Designing a small binder for a bacterial replication protein

This site on a bacterial replication protein poses a problem of mixed chemistry. Oily side chains lie close to acidic and basic ones, so a binder has to cover the greasy surface while accommodating the charges beside it.

The target sequence is: MENNKRVDTRSKTWNILVYPESALTNWKQKLVEEGIFFVCSPLHDKDHLETGELVKPHWHVLLCFTSNKTYQQALEVSQMINGTIPERAKSTGGSIRYMIHIDSPDKYQYKKSDIEVYGNIDIEQYFRISSTDRYELVREMITFI

The starting design, a helical minibinder of 77 residues, is: DKQHKRLVFLIKRQYFRVKSEYPEFRLLDKVFNKIMSTLQKIKDGKGDEKELKKELAPLFIEFLEYVFNPEESVKLN

Backbone model:
Amino acid sequence: MENNKRVDTRSKTWNILVYPESALTNWKQKLVEEGIFFVCSPLHDKDHLETGELVKPHWHVLLCFTSNKTYQQALEVSQMINGTIPERAKSTGGSIRYMIHIDSPDKYQYKKSDIEVYGNIDIEQYFRISSTDRYELVREMITFI
Amino acid sequence: DKQHKRLVFLIKRQYFRVKSEYPEFRLLDKVFNKIMSTLQKIKDGKGDEKELKKELAPLFIEFLEYVFNPEESVKLN
Repeated sequence: MENNKRVDTRSKTWNILVYPESALTNWKQKLVEEGIFFVCSPLHDKDHLETGELVKPHWHVLLCFTSNKTYQQALEVSQMINGTIPERAKSTGGSIRYMIHIDSPDKYQYKKSDIEVYGNIDIEQYFRISSTDRYELVREMITFI
Repeated sequence: DKQHKRLVFLIKRQYFRVKSEYPEFRLLDKVFNKIMSTLQKIKDGKGDEKELKKELAPLFIEFLEYVFNPEESVKLN
């Protein structure tokens, strides 16, 4: 595998996809039994490509470890449930907001209440509006009218 | 046009952020839909752009109140 930087790739949070058609039966319970905390999106069964084609149904899953894990450690967890190759989360909040497409208004909007949290994880903090976001909106409105 | 797309993006994003917490906020839905239809008219060159922008100003004020103070504003619902 080629990476421009082969530095520390460990992280506490890892993104995977889980497909209903290939997932281990009772895969959420399996993760719970293994003591793994995670956040699971609503089932994404209404996503469309730019071309209009329907995307295969899937869950976005954020694995939330209590300590930094290597790529291989995250991969072993994903493989346990027949998930995809894990990717380090660039930001935990960004990953969780993406689960319902709240920052991508041109995509189908899933319900926040359908996010499932397994473990002692507070997701509410990631949905608060920032002062920067408020200023940006007001500025654009004023400039337009 | 780039300015129009940027504004629509920011309005929709903020609308959906508030709807995620307050899914039954009907007044927000009404003002959002009116803003979006008015912006579409301006984009399509339908009607008088200056008059449509005058209509937008109070709608923007109402929308901002709802999205910046949603907990209190939803009580008006």

The binder's first helix runs from the target's F144 past L137 and D133 to a loop containing D103 and P105. Its second helix touches F144, and its third covers V138, M141 and I145. Every residue named here with a number above 77 belongs to the target, and the rest belong to the binder.

Each step mutates the current lead, the best design so far, and is compared with it. All structures, and all verdicts on whether binding rises, falls or holds, come from computation rather than measurement.

What happens when L10V and R13D are made together in the first helix? The pair is predicted to be damaging. Valine keeps the leucine's contact with the target's L137 but no longer reaches E136 or E140. R13 forms salt bridges with D133 and E136, whereas aspartate puts a negative charge beside D133. Both lost coverage and repulsion could contribute, and the starting design stays.

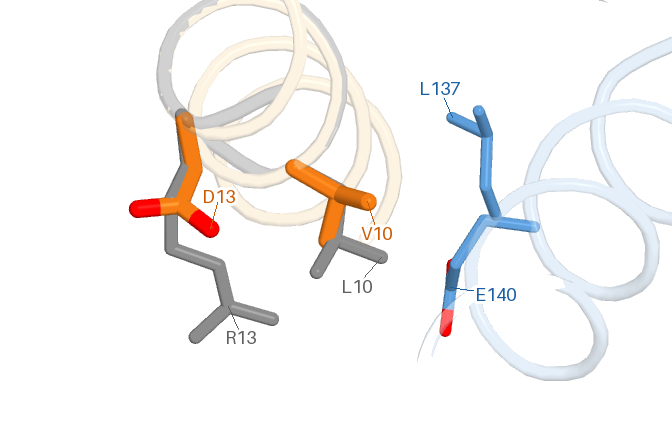
L10V and R13D near the target's L137 and E140, with the old binder laid onto the new pose, old side chains in gray, new ones in orange and target residues in blue. Each close-up shows one of several predicted models, with close polar atoms joined by dashes; the text counts only contacts that most of the models share.

How does R17F fare, one turn further along? It is predicted to be tolerated, with no gain. The arginine pairs with the target's D103 and D133 but also sits near the positive R97. Phenylalanine gives up both the attraction and the repulsion and rests against R97 and I102, so the effects may cancel. It is not adopted.

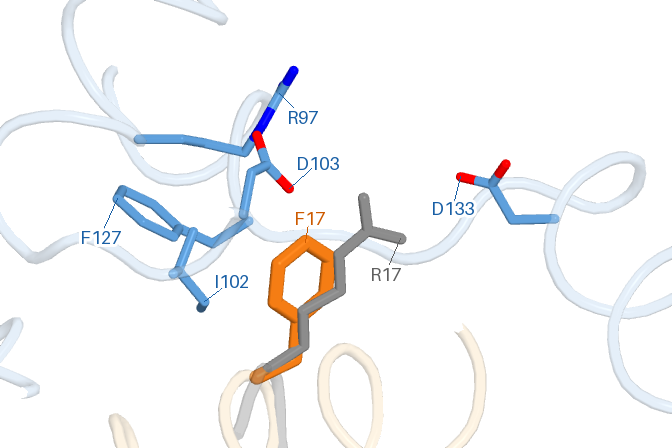
R17F with the target's R97, I102, D103, F127 and D133.

What does Q3R do at the start of this helix? Predicted binding is about the same, and the lead stands. Glutamine hydrogen-bonds to the backbone of the target's T143 and touches F144, while arginine only leans on T143. That hydrogen bond appears dispensable.

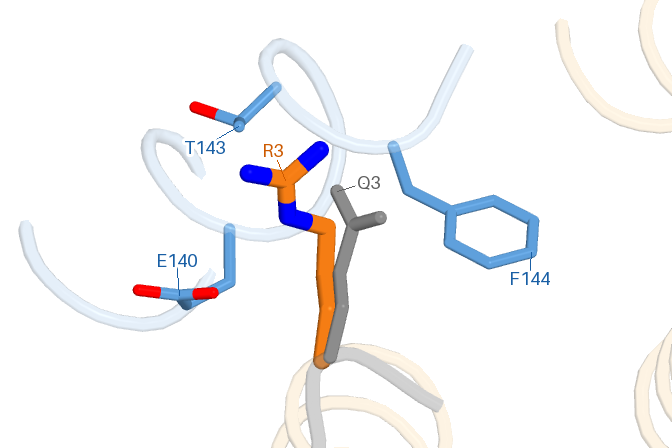
Q3R beside the target's E140, T143 and F144.

How does the first helix respond to L7H with F9V? The modelled interface holds level. Histidine retains the leucine's contacts with the target's E140 and F144 but loses M141, and valine scarcely reaches P105, against which F9 rests. The binder's R17 meanwhile gains contact with F127 and I129, which may compensate. Neither mutation is kept.

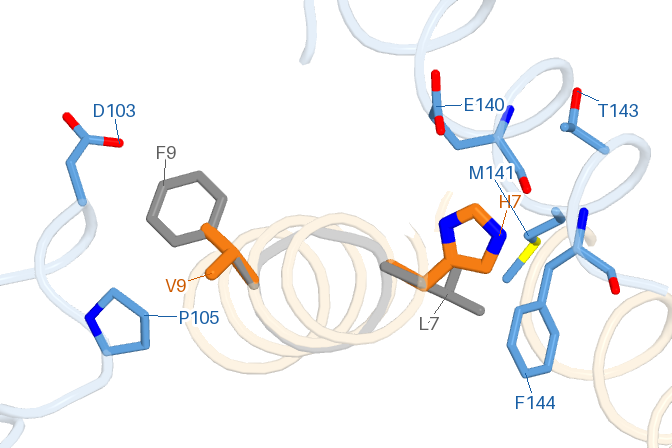
L7H and F9V with target residues including P105, E140, M141 and F144.

What about R6Q in the first helix together with F60W in the third? The two are predicted to be tolerated, leaving the lead unchanged. Glutamine replaces a salt bridge to the target's E136 with a hydrogen bond. Tryptophan covers M141 and I145 as phenylalanine does, and adds a hydrogen bond to the M141 backbone. Both substitutes preserve much of the original role, which may explain the even result.

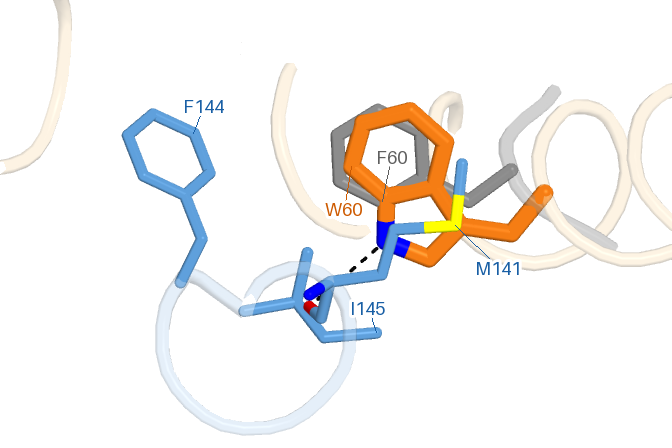
F60W against the target's M141, F144 and I145.

Where does R17Q leave the design? It performs about equally in silico and is set aside. The salt bridges to the target's D103 and D133 go, but glutamine stays against I102 and hydrogen-bonds to R97 and the F127 backbone. Position 17 seems able to do without a charge if it has other contacts.

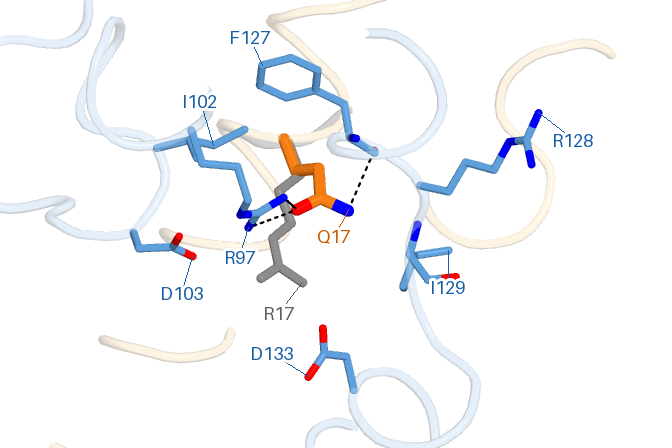
R17Q among the target's R97, I102, D103, F127 and D133.

What is the effect of Q3E? Predicted binding hardly moves, so the lead stays. Glutamate loses the glutamine's hold on the target's T143 and F144 and finds no lasting partner. This suggests that position 3 contributes little.

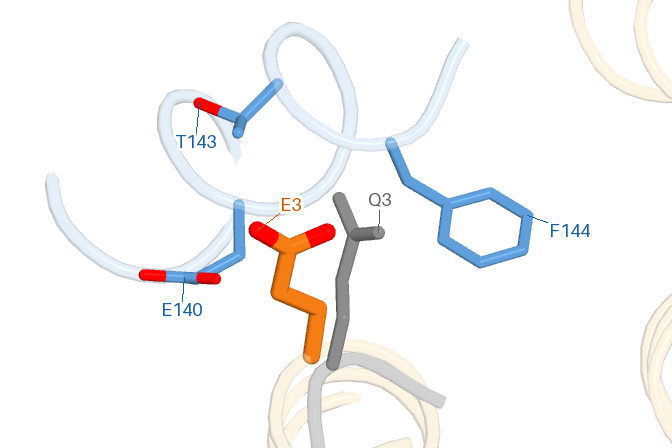
Q3E near the target's E140, T143 and F144.

How does I42K play out in the second helix? It is predicted to be tolerated, though it is not adopted. Lysine touches the target's F144 as isoleucine does, while the binder's K53 stops lying against that ring. The hydrocarbon stem of lysine can plausibly stand in for an oily side chain here.

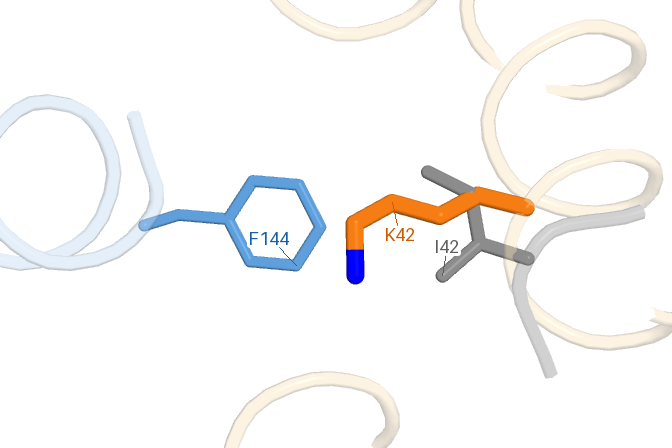
I42K next to the target's F144.

What follows from R13K, which exchanges one base for another? The design is predicted to bind better and becomes the current lead. Arginine bridges to the target's D133 and E136, whereas lysine bridges to D103 and D133, despite coming near R97. The binder's R17 now lets go of D103, escapes the repulsion from R97, and reaches I129 and the F127 backbone. The compact lysine tip may fit between the aspartates in a way that lets its neighbor settle.

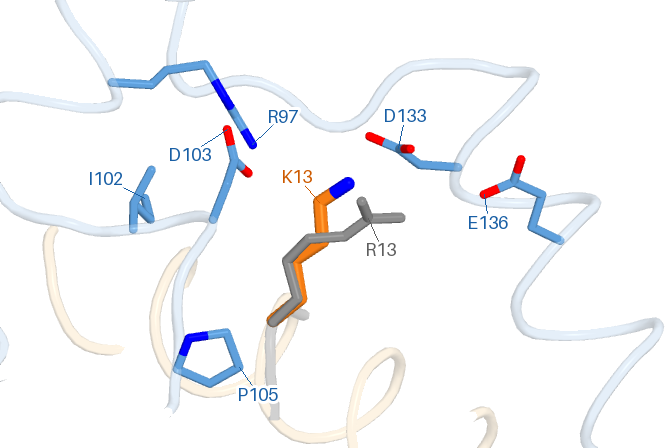
R13K with the target's R97, D103, D133 and E136.

With K13 in place, how do R6A and E21K fare at opposite ends of the first helix? They underperform in silico and are dropped. Alanine loses the salt bridge to the target's E136 and only grazes E140. E21 pairs with K112 while lying near the acidic E124, but lysine leaves K112 and hardly meets E124. Removing contacts at both ends probably hurts, though the cost cannot be divided between them.

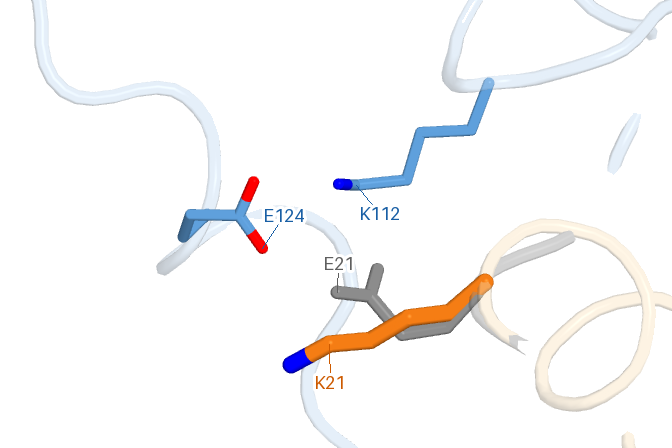
E21K near the target's K112 and E124.

What comes of K13A with Q14E? The modelled interface deteriorates sharply, and neither is retained. Alanine cannot make the lysine's salt bridges to the target's D103 and D133. Glutamate keeps the glutamine's contacts with I129 and L137, but sets a charge against these oily residues. Either the lost pairing or the cost of shielding an acid from water could be responsible.

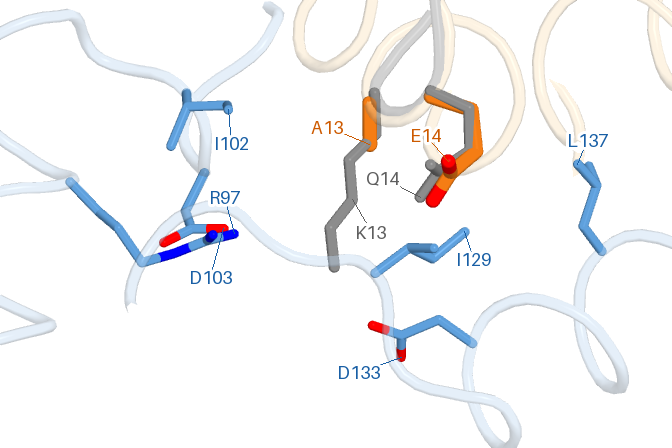
K13A and Q14E with the target's D103, I129, D133 and L137.

And if Q14T is combined with R17F? This design is expected to be a stronger binder and takes over as the current lead. The shorter threonine stays on the target's L137 and withdraws from I129. Phenylalanine gives up the arginine's hydrogen bond to the F127 backbone and nestles among R97, I102, F127, R128 and I129. R17F alone made no difference earlier, so the ring may need room left by T14, or K13 already pairing with the aspartates. The gain belongs to the combination.

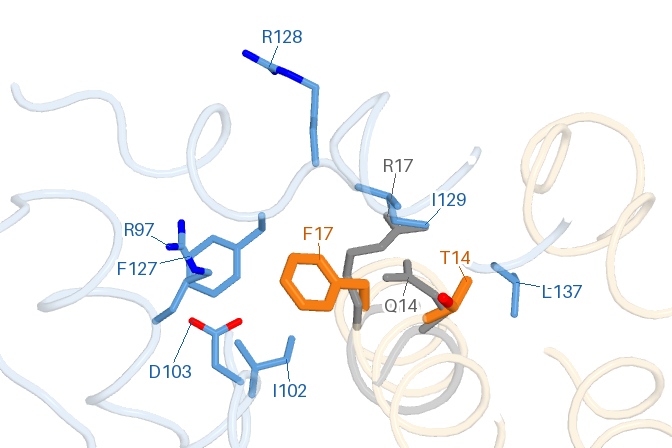
Q14T and R17F with the target's R97, I102, F127, R128, I129 and L137.

How does Q3R behave on this background? Predicted binding is again unchanged, and the mutation is left out. By now Q3 only brushes the target's E140, T143 and F144, and arginine just skims E140 and T143. There seems to be little here to lose.

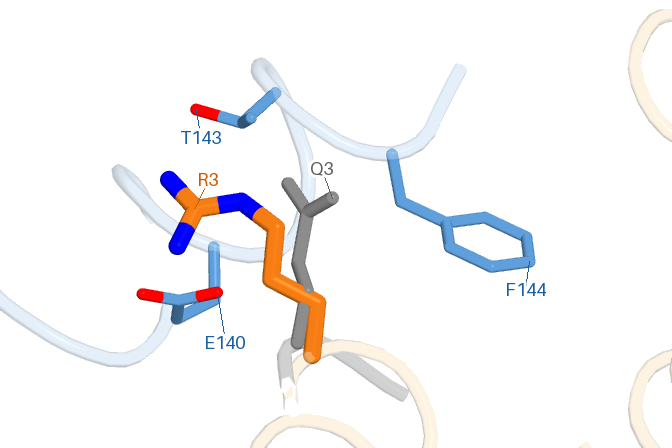
Q3R with the target's E140, T143 and F144.

What does K13Y do in the middle of the first helix? The design is predicted to bind far worse, so K13 stays. Tyrosine touches the target's D103 and D133 and hydrogen-bonds to R97 and D133, but the lysine's salt bridges are gone. Because this mutation comes alone, it is good evidence that neutral contacts from a bulky ring cannot replace a positive charge here. That also fits the losses seen in the pairs containing aspartate or alanine at this position.

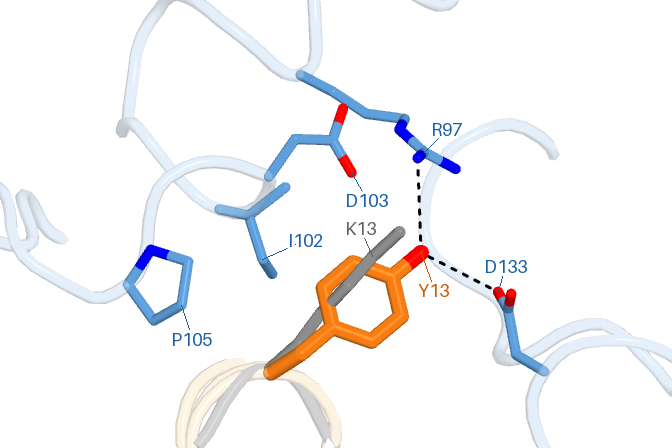
K13Y among the target's R97, D103 and D133.

How do E21M and, in the second helix, N33D affect the design? The pair is predicted to be advantageous, and both enter the current lead. Methionine gives up the glutamate's salt bridge to the target's K112 but lies along that side chain, and it removes the repulsion from E124. A neutral residue may suit a spot flanked by opposite charges. Position 33 has no stable target contact before or after, so contacts cannot explain any share it has in the gain.

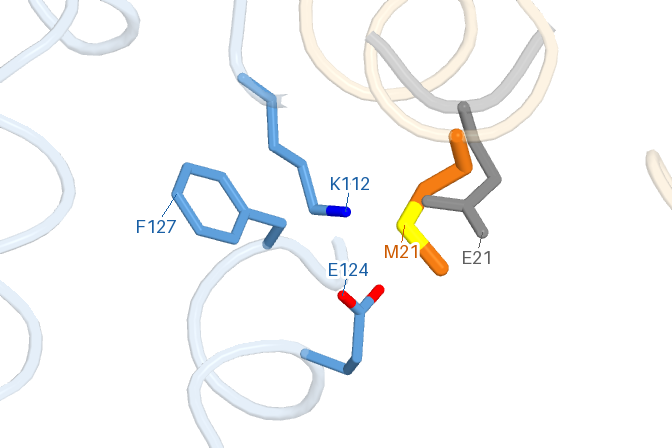
E21M beside the target's K112, E124 and F127.

What about L39I, also in the second helix? It is predicted to be tolerated without benefit and is not kept. Leucine rests on the target's F144, which isoleucine only just reaches. Other binder residues around that ring probably make up for the looser fit.

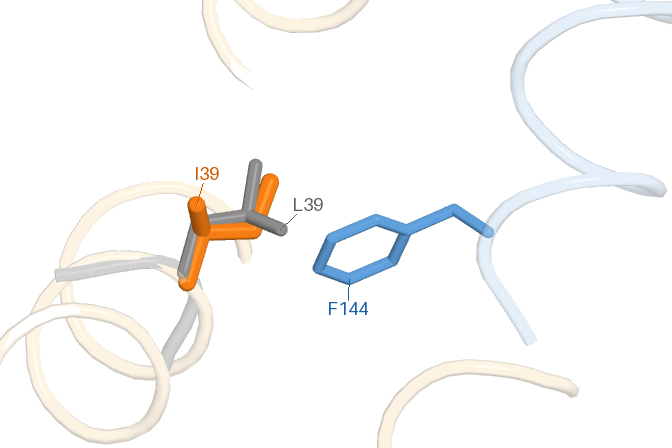
L39I near the target's F144.

What happens when K12I accompanies F60W? The result is expected to be a much weaker binder, and the lead stands. Isoleucine loses the lysine's contact with the target's P105. Nearby, the binder's F16 also leaves P105 and K13 releases D103. Tryptophan again keeps M141 and I145 and adds its backbone hydrogen bond. Since F60W was tolerated in an earlier pair, suspicion falls on K12I loosening the hold on this loop, though it is not tested alone.

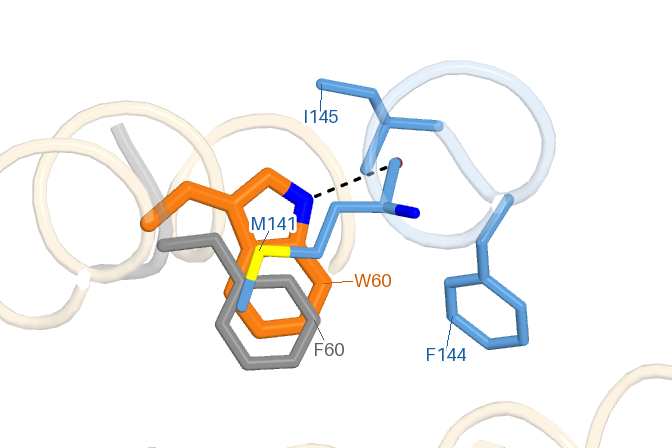
F60W with the target's M141, F144 and I145.

How does F16L fare against the same loop? The modelled interface neither improves nor deteriorates, so F16 remains. Leucine preserves the contacts with the target's P105 and Q109 and adds I102. A sizeable oily side chain appears sufficient, with or without a ring.

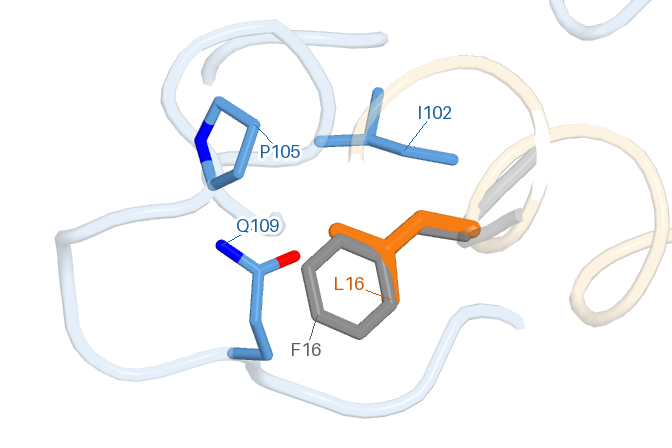
F16L against the target's I102, P105 and Q109.

The best design overall carries R13K, Q14T, R17F, E21M and N33D. It is predicted to bind far better than the starting design, and its interface is modelled with confidence.

Its sequence is: DKQHKRLVFLIKKTYFFVKSMYPEFRLLDKVFDKIMSTLQKIKDGKGDEKELKKELAPLFIEFLEYVFNPEESVKLN

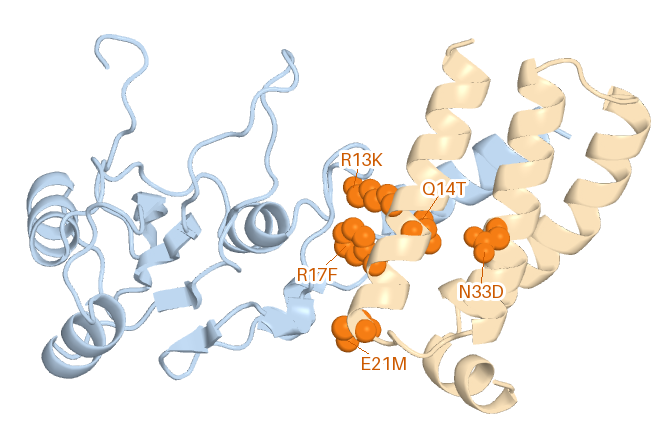
The whole final complex, with the target in pale blue, the binder in pale orange and side chains that differ from the start as orange spheres.

What, then, does this target want from a binder? The predictions most clearly favor a positive charge at binder position 13, preferably lysine, between the target's D103 and D133. Beside it they favor a small T14 on L137 together with an aromatic F17 among I102, F127 and I129. A neutral methionine at 21 also appears to suit K112, although it arrived with D33.

The binder's L7, L10, I11, F60, F63, L64 and F68 cover the oily stretch from the target's L137 to I145, though several were never varied. Positions 12 and 16 hold the P105 loop, with lysine the safer choice at 12 and either phenylalanine or leucine serving at 16. Positions 3, 39 and 42 accept the substitutions tried. The predictions argue against giving up the charge at 13 and, less certainly because the mutations came in pairs, against shortening 6 or 10, isoleucine at 12, an acid at 14 or lysine at 21.